Student: Which surface of the target does this binder cover?

Tutor: The target is bacterial peptide deformylase. The binder, a 73-residue helical minibinder, lies across exposed strands and loops, reaching a small hydrophobic patch at one end and a basic helix at the other. All structures and binding changes here come from computer prediction, not laboratory measurement.

Student: Here is the target sequence: MAVRPIVIYGDPVLREVSEKVENFDKELKNLVSNMVDTLKEAQGLGLAAVQIGVTKRVFIVDLSAVDITEKLRIFVNPEILDTSDESEYEEGCLSFPGIYQKITRPGKVKIKAFDIDGNAFELDITGLAARAILHEYDHLDGELFIDHMSTMTKTMLKGRLKKLQTTS

And here is the starting binder: NELKELLVDITEAILSSKFFKSQVLDAIFEVEDAGDDDAEDKIRKLRKIERDIERIIRSLYRAQEILKEVLRQ

Predicted structure:
């Protein structure tokens, strides 16, 4: 298990569509272990595998950050079943250091996925946790949180995004 | 229950503080881009604000960890 370098905006891998996990094996367990270590070190709320350079449909979210009865959850081969309750809230991304912005996104999600052992589960979640899940899910399709910004906001951030690409 | 709500509030405060830090970074970028004679002085002062916000964020993370420990008892 190891902390991995987080891929920073500008690297084309962040725009790749991640591949389905076919085998629930030791390689998957090692990947998730590295993702958990990396997320904890960065003190992040969630992380997708592509953010450490692995284009597999896996993400993790620390649900315990908003509900102590929950835990860090692992989502393998996730599928969004329903979304609702669009609202605006602050978001950041570990691949965009120092950039936080208000993003309009659903505040309620129903999702199904597989855990690390290949057991299916469903969650119906609201609030910050729902937003985090949708944020990480977007990474699996090469979608970044800046894609949710208005044209005005993206124009205002263009210089900072360019600087981030040249200094990271 | 009230402690559980406090956990959500602390987590949201962390995010709001990070957003505020990001706005300070926006201001630094604008001052750099404008290039006025007093740019270096303005940037130095804005960096002090950035560092103060970063200290606040670290304190909020510490509070979050303590609260999680209390809730696990």
């Amino acid at each position: 298990m190891a902390v991995r370098p987080i891929v920073i905006y500008g690297d084309p891998v962040l725009r790749e569509v991640s591949e389905k996990v076919e085998n629930f094996d030791k390689e998957l367990k090692n990947l998730v272990s590295n993702m958990v270590d990396t997320l904890k070190e960065a003190q992040g709320l969630g992380l997708a595998a592509v953010q450490i350079g692995v284009t597999k449909r896996v993400f993790i979210v620390d649900l315990s950050a908003v509900d102590i009865t929950e835990k860090l959850r692992i989502f393998v081969n996730p599928e969004i079943l329903d979304t609702s309750d669009e609202s605006e809230y602050e978001e950041g991304c570990l691949s965009f250091p120092g950039i936080y912005q208000k993003i309009t996104r659903p505040g309620k999600v129903k999702i199904k996925a597989f855990d690390i052992d290949g057991n299916a589960f469903e969650l119906d979640i609201t609030g910050l946790a729902a937003r985090a899940i949708l944020h990480e899910y977007d990474h699996l399709d090469g979608e970044l949180f800046i894609d949710h910004m208005s044209t005005m906001t993206k124009t205002m951030l263009k210089g900072r995004l360019k600087k981030l690409q040249t200094t990271s | 229950n009230e402690l559980k709500e406090l956990l959500v509030d602390i987590t949201e405060a962390i995010l709001s503080s990070k957003f505020f830090k990001s706005q300070v970074l926006d201001a630094i970028f604008e001052v750099e881009d404008a290039g006025d004679d007093d740019a270096e002085d303005k940037i130095r002062k804005l960096r002090k604000i950035e560092r103060d916000i970063e200290r606040i964020i670290r304190s909020l993370y510490r509070a979050q960890e303590i609260l999680k420990e209390v809730l696990r008892q």

How do they fit together?

Tutor: The binder's first helix runs from target Ala65 and Val66, past Tyr89, Glu90 and Tyr100, to Arg160. Its second helix meets target Gln43 and Ile68. Every mutation is in the binder, and each variant is compared with its parent, the best design so far.

Student: What happens with F19Y and Y61F?

Tutor: This variant is predicted to bind better and becomes the parent. Binder Tyr19 keeps the old ring's place against target Glu90, Tyr100, Gln101 and Lys102. Binder Phe61 stays against target Gln43 but gives up a hydrogen bond to its backbone. Meanwhile, binder Leu15 trades target Leu128 for Tyr89, Glu90 and Tyr100. Closer seating on the strands may explain the gain, though neither mutation can be credited alone.

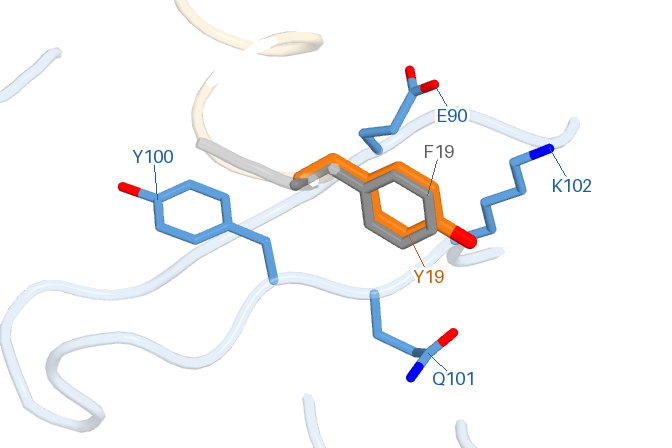
F19Y beside target Glu90, Tyr100, Gln101 and Lys102, with the old side chain gray, the new one orange and target residues blue. Here and below, any dashes link polar atoms that lie close in one sampled model; the text follows the consensus of the predictions, so the two can differ.

Student: What about L7G, Y19Q, F29E and K68S?

Tutor: It is predicted to bind far worse, and cannot be placed reliably on the target. In the parent, binder Leu7 and Lys68 meet target Ile68, binder Tyr19 covers the strands, and binder Phe29 rests on target Gly159 and Arg160. Removing so much nonpolar surface probably weakens the whole interface.

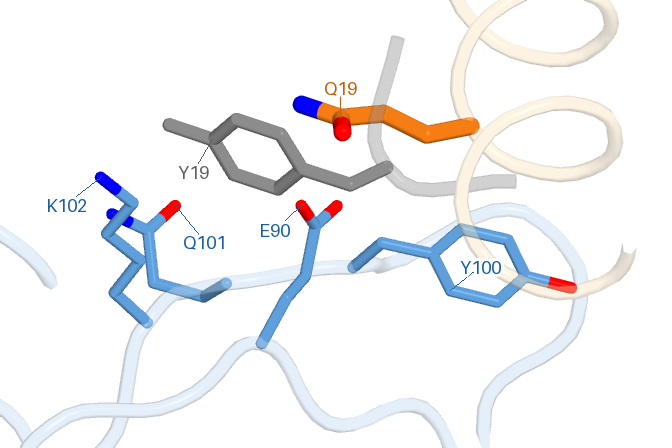
Y19Q with target Glu90, Tyr100, Gln101 and Lys102.

Student: And K4A, T11N and S22D?

Tutor: This one is predicted to bind far worse, again with no dependable placement. Binder Lys4 is marginal in the parent, but Thr11 hydrogen-bonds to the backbone of target Ala65, and binder Ser22 to that of target Gly98 and Tyr100. Such close-range hydroxyl bonds may leave little room for a different shape or charge.

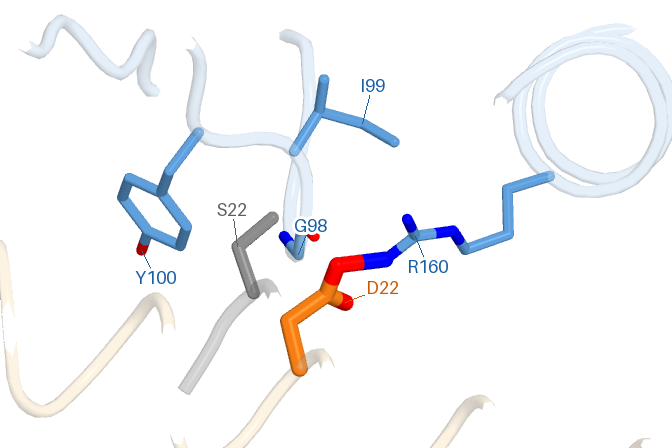
S22D with target Gly98, Ile99, Tyr100 and Arg160.

Student: How do L25E, D26T and Q64R fare?

Tutor: The variant is predicted to bind better, so all three carry forward. The salt bridge to target Arg160 moves from binder position 26 to Glu25, where leucine offers only packing. Binder Thr26 hydrogen-bonds to that arginine and touches target Met156, while binder Gln23 gains a hydrogen bond to target Gln101. This richer polar network may be the benefit, since binder position 64 still only grazes target Ala65.

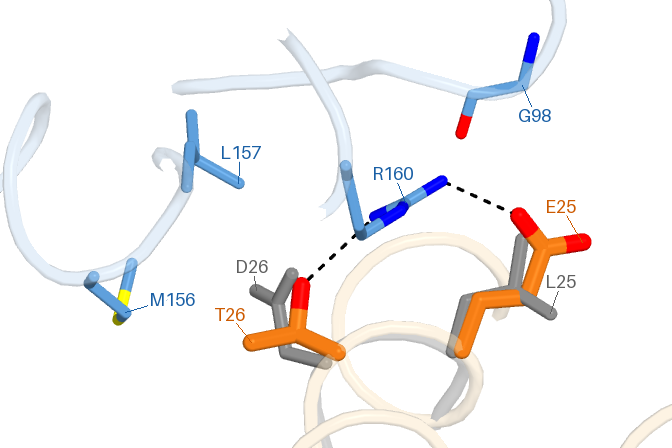
D26T and L25E with target Gly98, Met156, Leu157 and Arg160.

Student: What comes of K4R, Y19E, E25L and I66R?

Tutor: It is predicted to bind far worse. Binder Glu19 keeps only target Tyr100 from the ring's packing partners and brings a negative charge close to target Glu90. Binder Leu25 also forfeits the bridge to target Arg160. Both are plausible causes, whereas the new arginines have little or no contact.

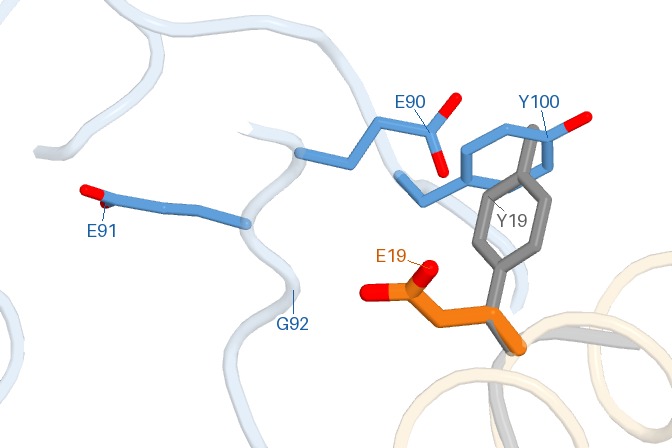
Y19E with target Glu90, Glu91, Gly92 and Tyr100, the old binder overlaid on the new pose.

Student: What about N1S, S16R, K18R and V31I?

Tutor: This variant is predicted to bind better and is the new parent. Where serine hardly reaches target Glu90, binder Arg16 forms a salt bridge. Binder Arg18 keeps lysine's contact with target Tyr100 and adds a hydrogen bond to the backbone of target Gln43. The long, hydrogen-donating arginines are the likely contributors, as binder positions 1 and 31 make no lasting contact.

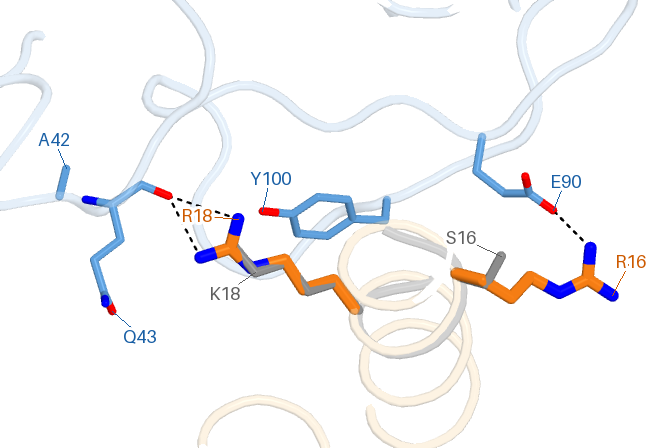
K18R and S16R with target Ala42, Gln43, Glu90 and Tyr100.

Student: And R16N, F29P, F61M and R72I?

Tutor: That combination is predicted to bind far worse. Binder Asn16 exchanges the bridge to target Glu90 for a hydrogen bond to target Tyr89. Binder Pro29 loses the ring's contact with target Gly159 and Arg160, and may distort its own helix. Binder Met61 and Ile72 keep their predecessors' partners, making them less obvious culprits.

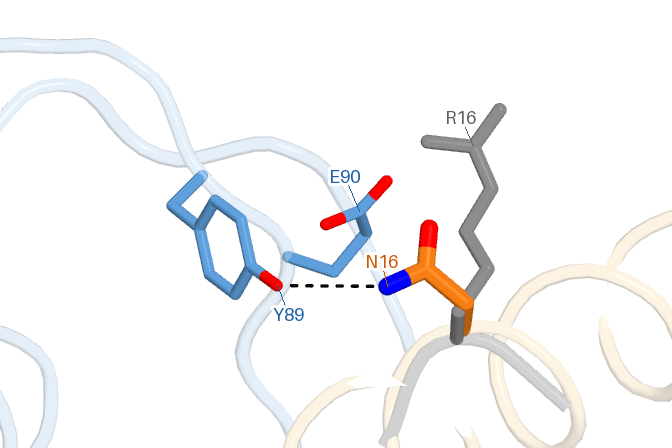
R16N with target Tyr89 and Glu90.

Student: What do Y19W and R72F do?

Tutor: The variant is predicted to bind worse. Binder Trp19 touches the same residues as tyrosine, so the larger ring gains no new partner. Binder Phe72 loosens arginine's contact with target Ile68, and binder Leu15 loses target Glu91. These modest changes do not show which mutation is responsible.

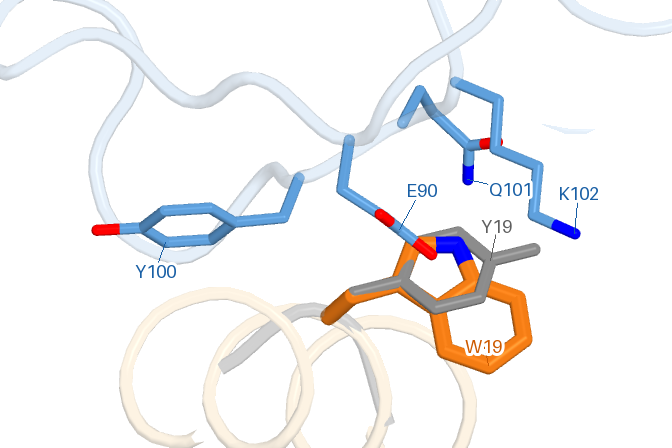
Y19W with target Glu90, Tyr100, Gln101 and Lys102.

Student: How about E25R, F61Y, K68R and L71M?

Tutor: It is predicted to bind far worse. Binder Glu25 only brushes target Arg160 in the current parent, but Arg25 puts a positive charge right against it, which probably repels. Binder Arg68 and Met71 stay on target Ile68, though binder Arg72 leaves it. Binder Tyr61 regains its bond to the backbone of target Gln43, while binder Arg18 loses its own.

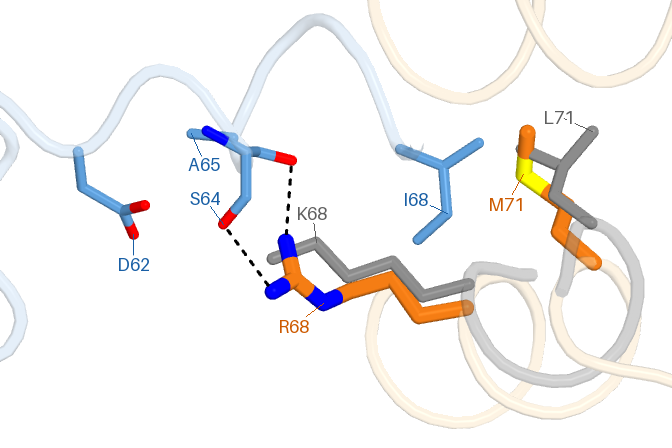
K68R and L71M with target Asp62, Ser64, Ala65 and Ile68.

Student: What follows from L7I, E12Q, F61Y and R72Y?

Tutor: This variant is predicted to bind worse. Binder Leu7 lies along target Ala65 through Ile68, whereas isoleucine, branching nearer the backbone, only skims that area. Binder Gln12 leaves target Tyr89 for Leu128, losing a hydrogen bond. Binder Tyr61 bonds to target Gln43 and binder Tyr72 stays on target Ile68, apparently without compensating.

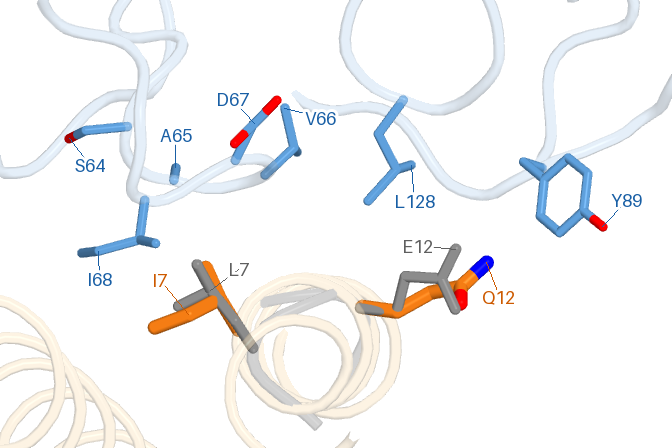
L7I and E12Q with target Ser64 through Ile68, Tyr89 and Leu128.

Student: And V8L, E12N, L15V and R16K?

Tutor: It is predicted to bind about as well, so the parent stays. Binder Leu8 still meets target Val66, Asn12 keeps the hydrogen bond to target Tyr89, and Lys16 keeps the bridge to target Glu90. The smaller binder Val15 retains target Tyr89 and Glu90 but loses Glu91 and Tyr100. Preserving the main interactions may be why these swaps are tolerated.

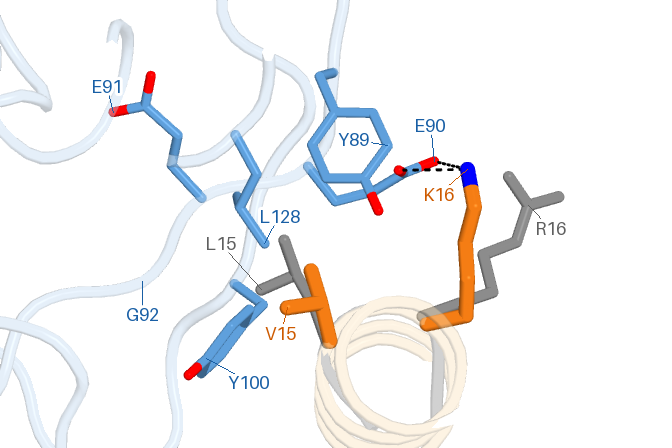
L15V and R16K with target Tyr89 through Gly92, Tyr100 and Leu128.

Student: What about E12Y, Y19M, K68E and R72Y?

Tutor: The result is predicted to bind far worse. Binder Glu68 loses lysine's hydrogen bond to target Ser64 and its contact with Ile68, perhaps because an acid is unwelcome near target Asp62 and Asp67. Binder Tyr72 and Leu7 also loosen from that patch. Binder Tyr12 drops the hydrogen bond to target Tyr89, and binder Met19 keeps its neighbors but offers them no flat ring.

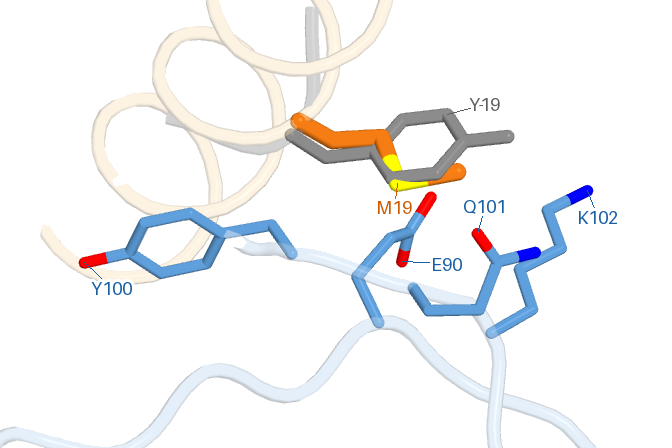
Y19M with target Glu90, Tyr100, Gln101 and Lys102.

Student: How do E12D, R16L, Y19W and Q23V turn out?

Tutor: This variant is predicted to bind worse. The shorter binder Asp12 no longer bonds to target Tyr89, Leu16 cannot form the bridge to target Glu90, and Val23 loses the bond to target Gln101. Binder Trp19 also slips off that glutamine. The combined loss of polar links along the strands is a reasonable explanation.

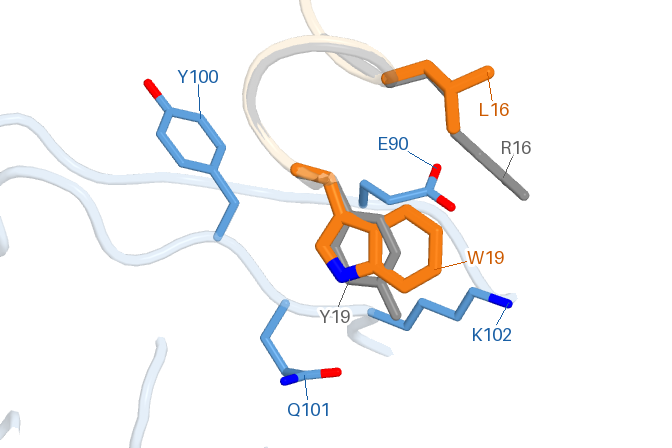
Y19W and R16L with target Glu90, Tyr100, Gln101 and Lys102.

Student: What happens with Y19P and S22P?

Tutor: It is predicted to bind worse, and the binder shifts on the target. Binder Pro19 reaches only target Gly98 and Tyr100, while binder Pro22 touches target Pro97 and makes none of serine's hydrogen bonds. Proline lacks a backbone amide hydrogen, so the helix itself may suffer too.

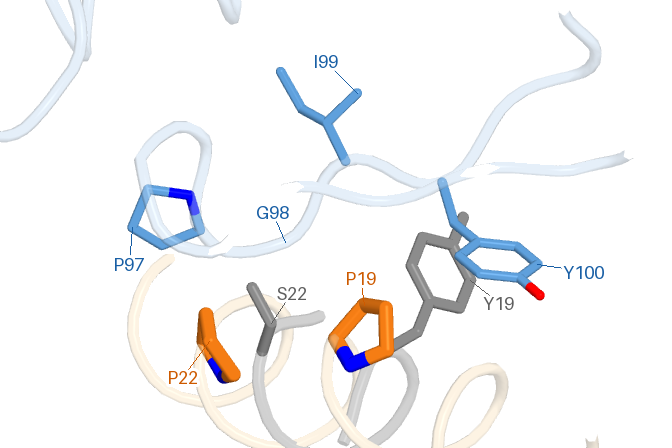
S22P and Y19P with target Pro97 through Tyr100, the old binder overlaid on the new pose.

Student: And L7M, F29I, F61L and L71I?

Tutor: This set is predicted to bind far worse. Binder Met7 loses target Val66 and Asp67, Ile29 loses target Gly159, and Leu61 scarcely reaches target Gln43. Binder Ile71 stays on target Ile68, but binder Arg18 and Lys68 lose their hydrogen bonds. All the replacements are hydrophobic, which suggests that shape and reach matter as well.

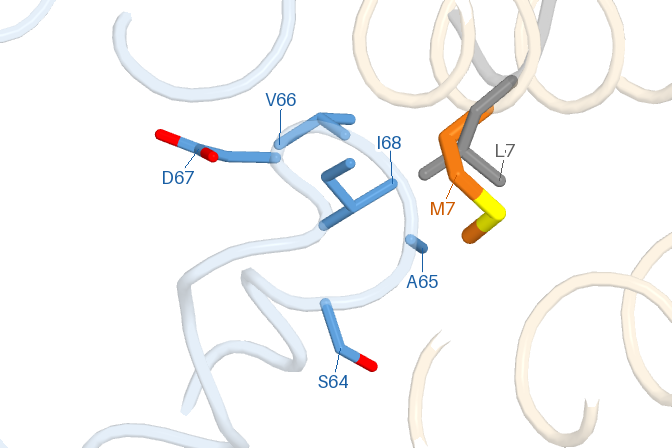
L7M with target Ser64, Ala65, Val66, Asp67 and Ile68.

Student: What about L7M with S22V?

Tutor: The variant is predicted to bind far worse, and it sits differently. Binder Val22 touches target Pro97 and Gly98, but has no hydroxyl to bond with the target backbone. Binder Met7 keeps most of leucine's partners, while binder Leu15 leaves target Tyr89 and Glu90. Losing the serine probably dislodges the helix.

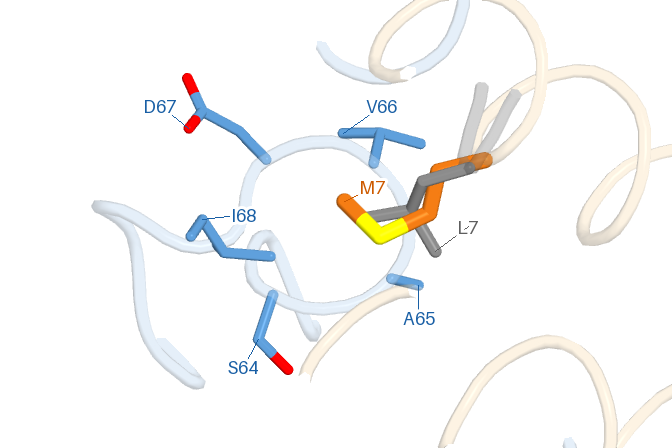
L7M beside target Ser64 through Ile68.

Student: And L7M with R16Y?

Tutor: It is predicted to bind worse. Binder Tyr16 gives up the bridge to target Glu90, and binder Met7 now only grazes target Ser64 and Ala65. Since the previous variant shares L7M and falls further, S22V appears more costly than R16Y in this background. The effect of methionine alone remains unknown.

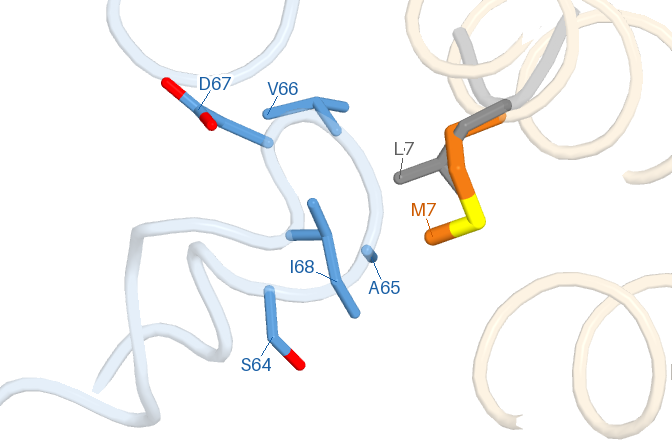
L7M with the target stretch from Ser64 to Ile68.

Student: What do K21A and R55G do?

Tutor: Predicted binding is essentially unchanged, and the parent is kept. Neither binder position has a persistent contact with the target before or after, which fits the outcome.

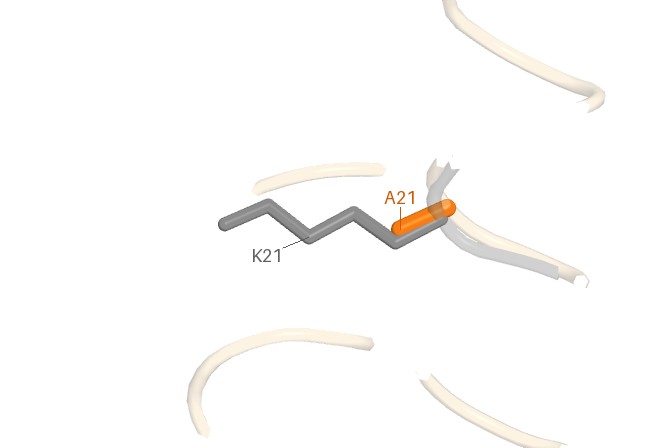
K21A, with no target residue near enough to be drawn.

Student: Which design is best overall?

Tutor: The one carrying F19Y and Y61F, then L25E, D26T and Q64R, then N1S, S16R, K18R and V31I. It is predicted to bind far better than the starting binder, with a confidently modelled interface.

Its sequence is: SELKELLVDITEAILRSRYFKSQVETAIFEIEDAGDDDAEDKIRKLRKIERDIERIIRSLFRAREILKEVLRQ

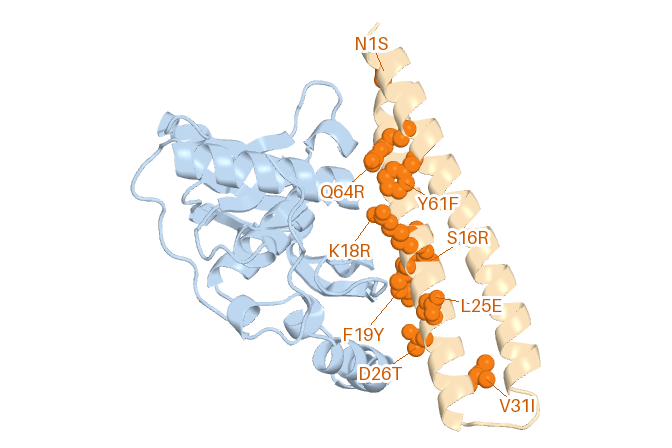
The whole final complex, with the target pale blue, the binder pale orange and side chains that differ from the start as orange spheres.

Student: So what does this target want from a binder?

Tutor: The mutations come in groups, so individual preferences are inferences. At the center, the predictions favor a small hydroxyl at binder position 22, bonding to the backbone of target Gly98 and Tyr100, and a tyrosine at binder position 19 lying across the strands. Nearby, they favor a positive charge at binder position 16 for target Glu90, and hydrogen-bonding side chains at binder positions 12, 18, 23 and 26 for target Tyr89, Gln43, Gln101 and Arg160, respectively.

Around that center, they favor phenylalanine at binder position 29, against target Gly159 and Arg160, and at 61, against target Gln43. The target patch from Ser64 to Ile68 is well served by binder Leu7, Thr11, Lys68, Leu71 and Arg72, while binder positions 8 and 15 seem to accept some change in aliphatic size.

The predictions disfavor like charges beside target Glu90 or Arg160, an acid at binder position 68, prolines in the contacting helix, and giving up binder Ser22.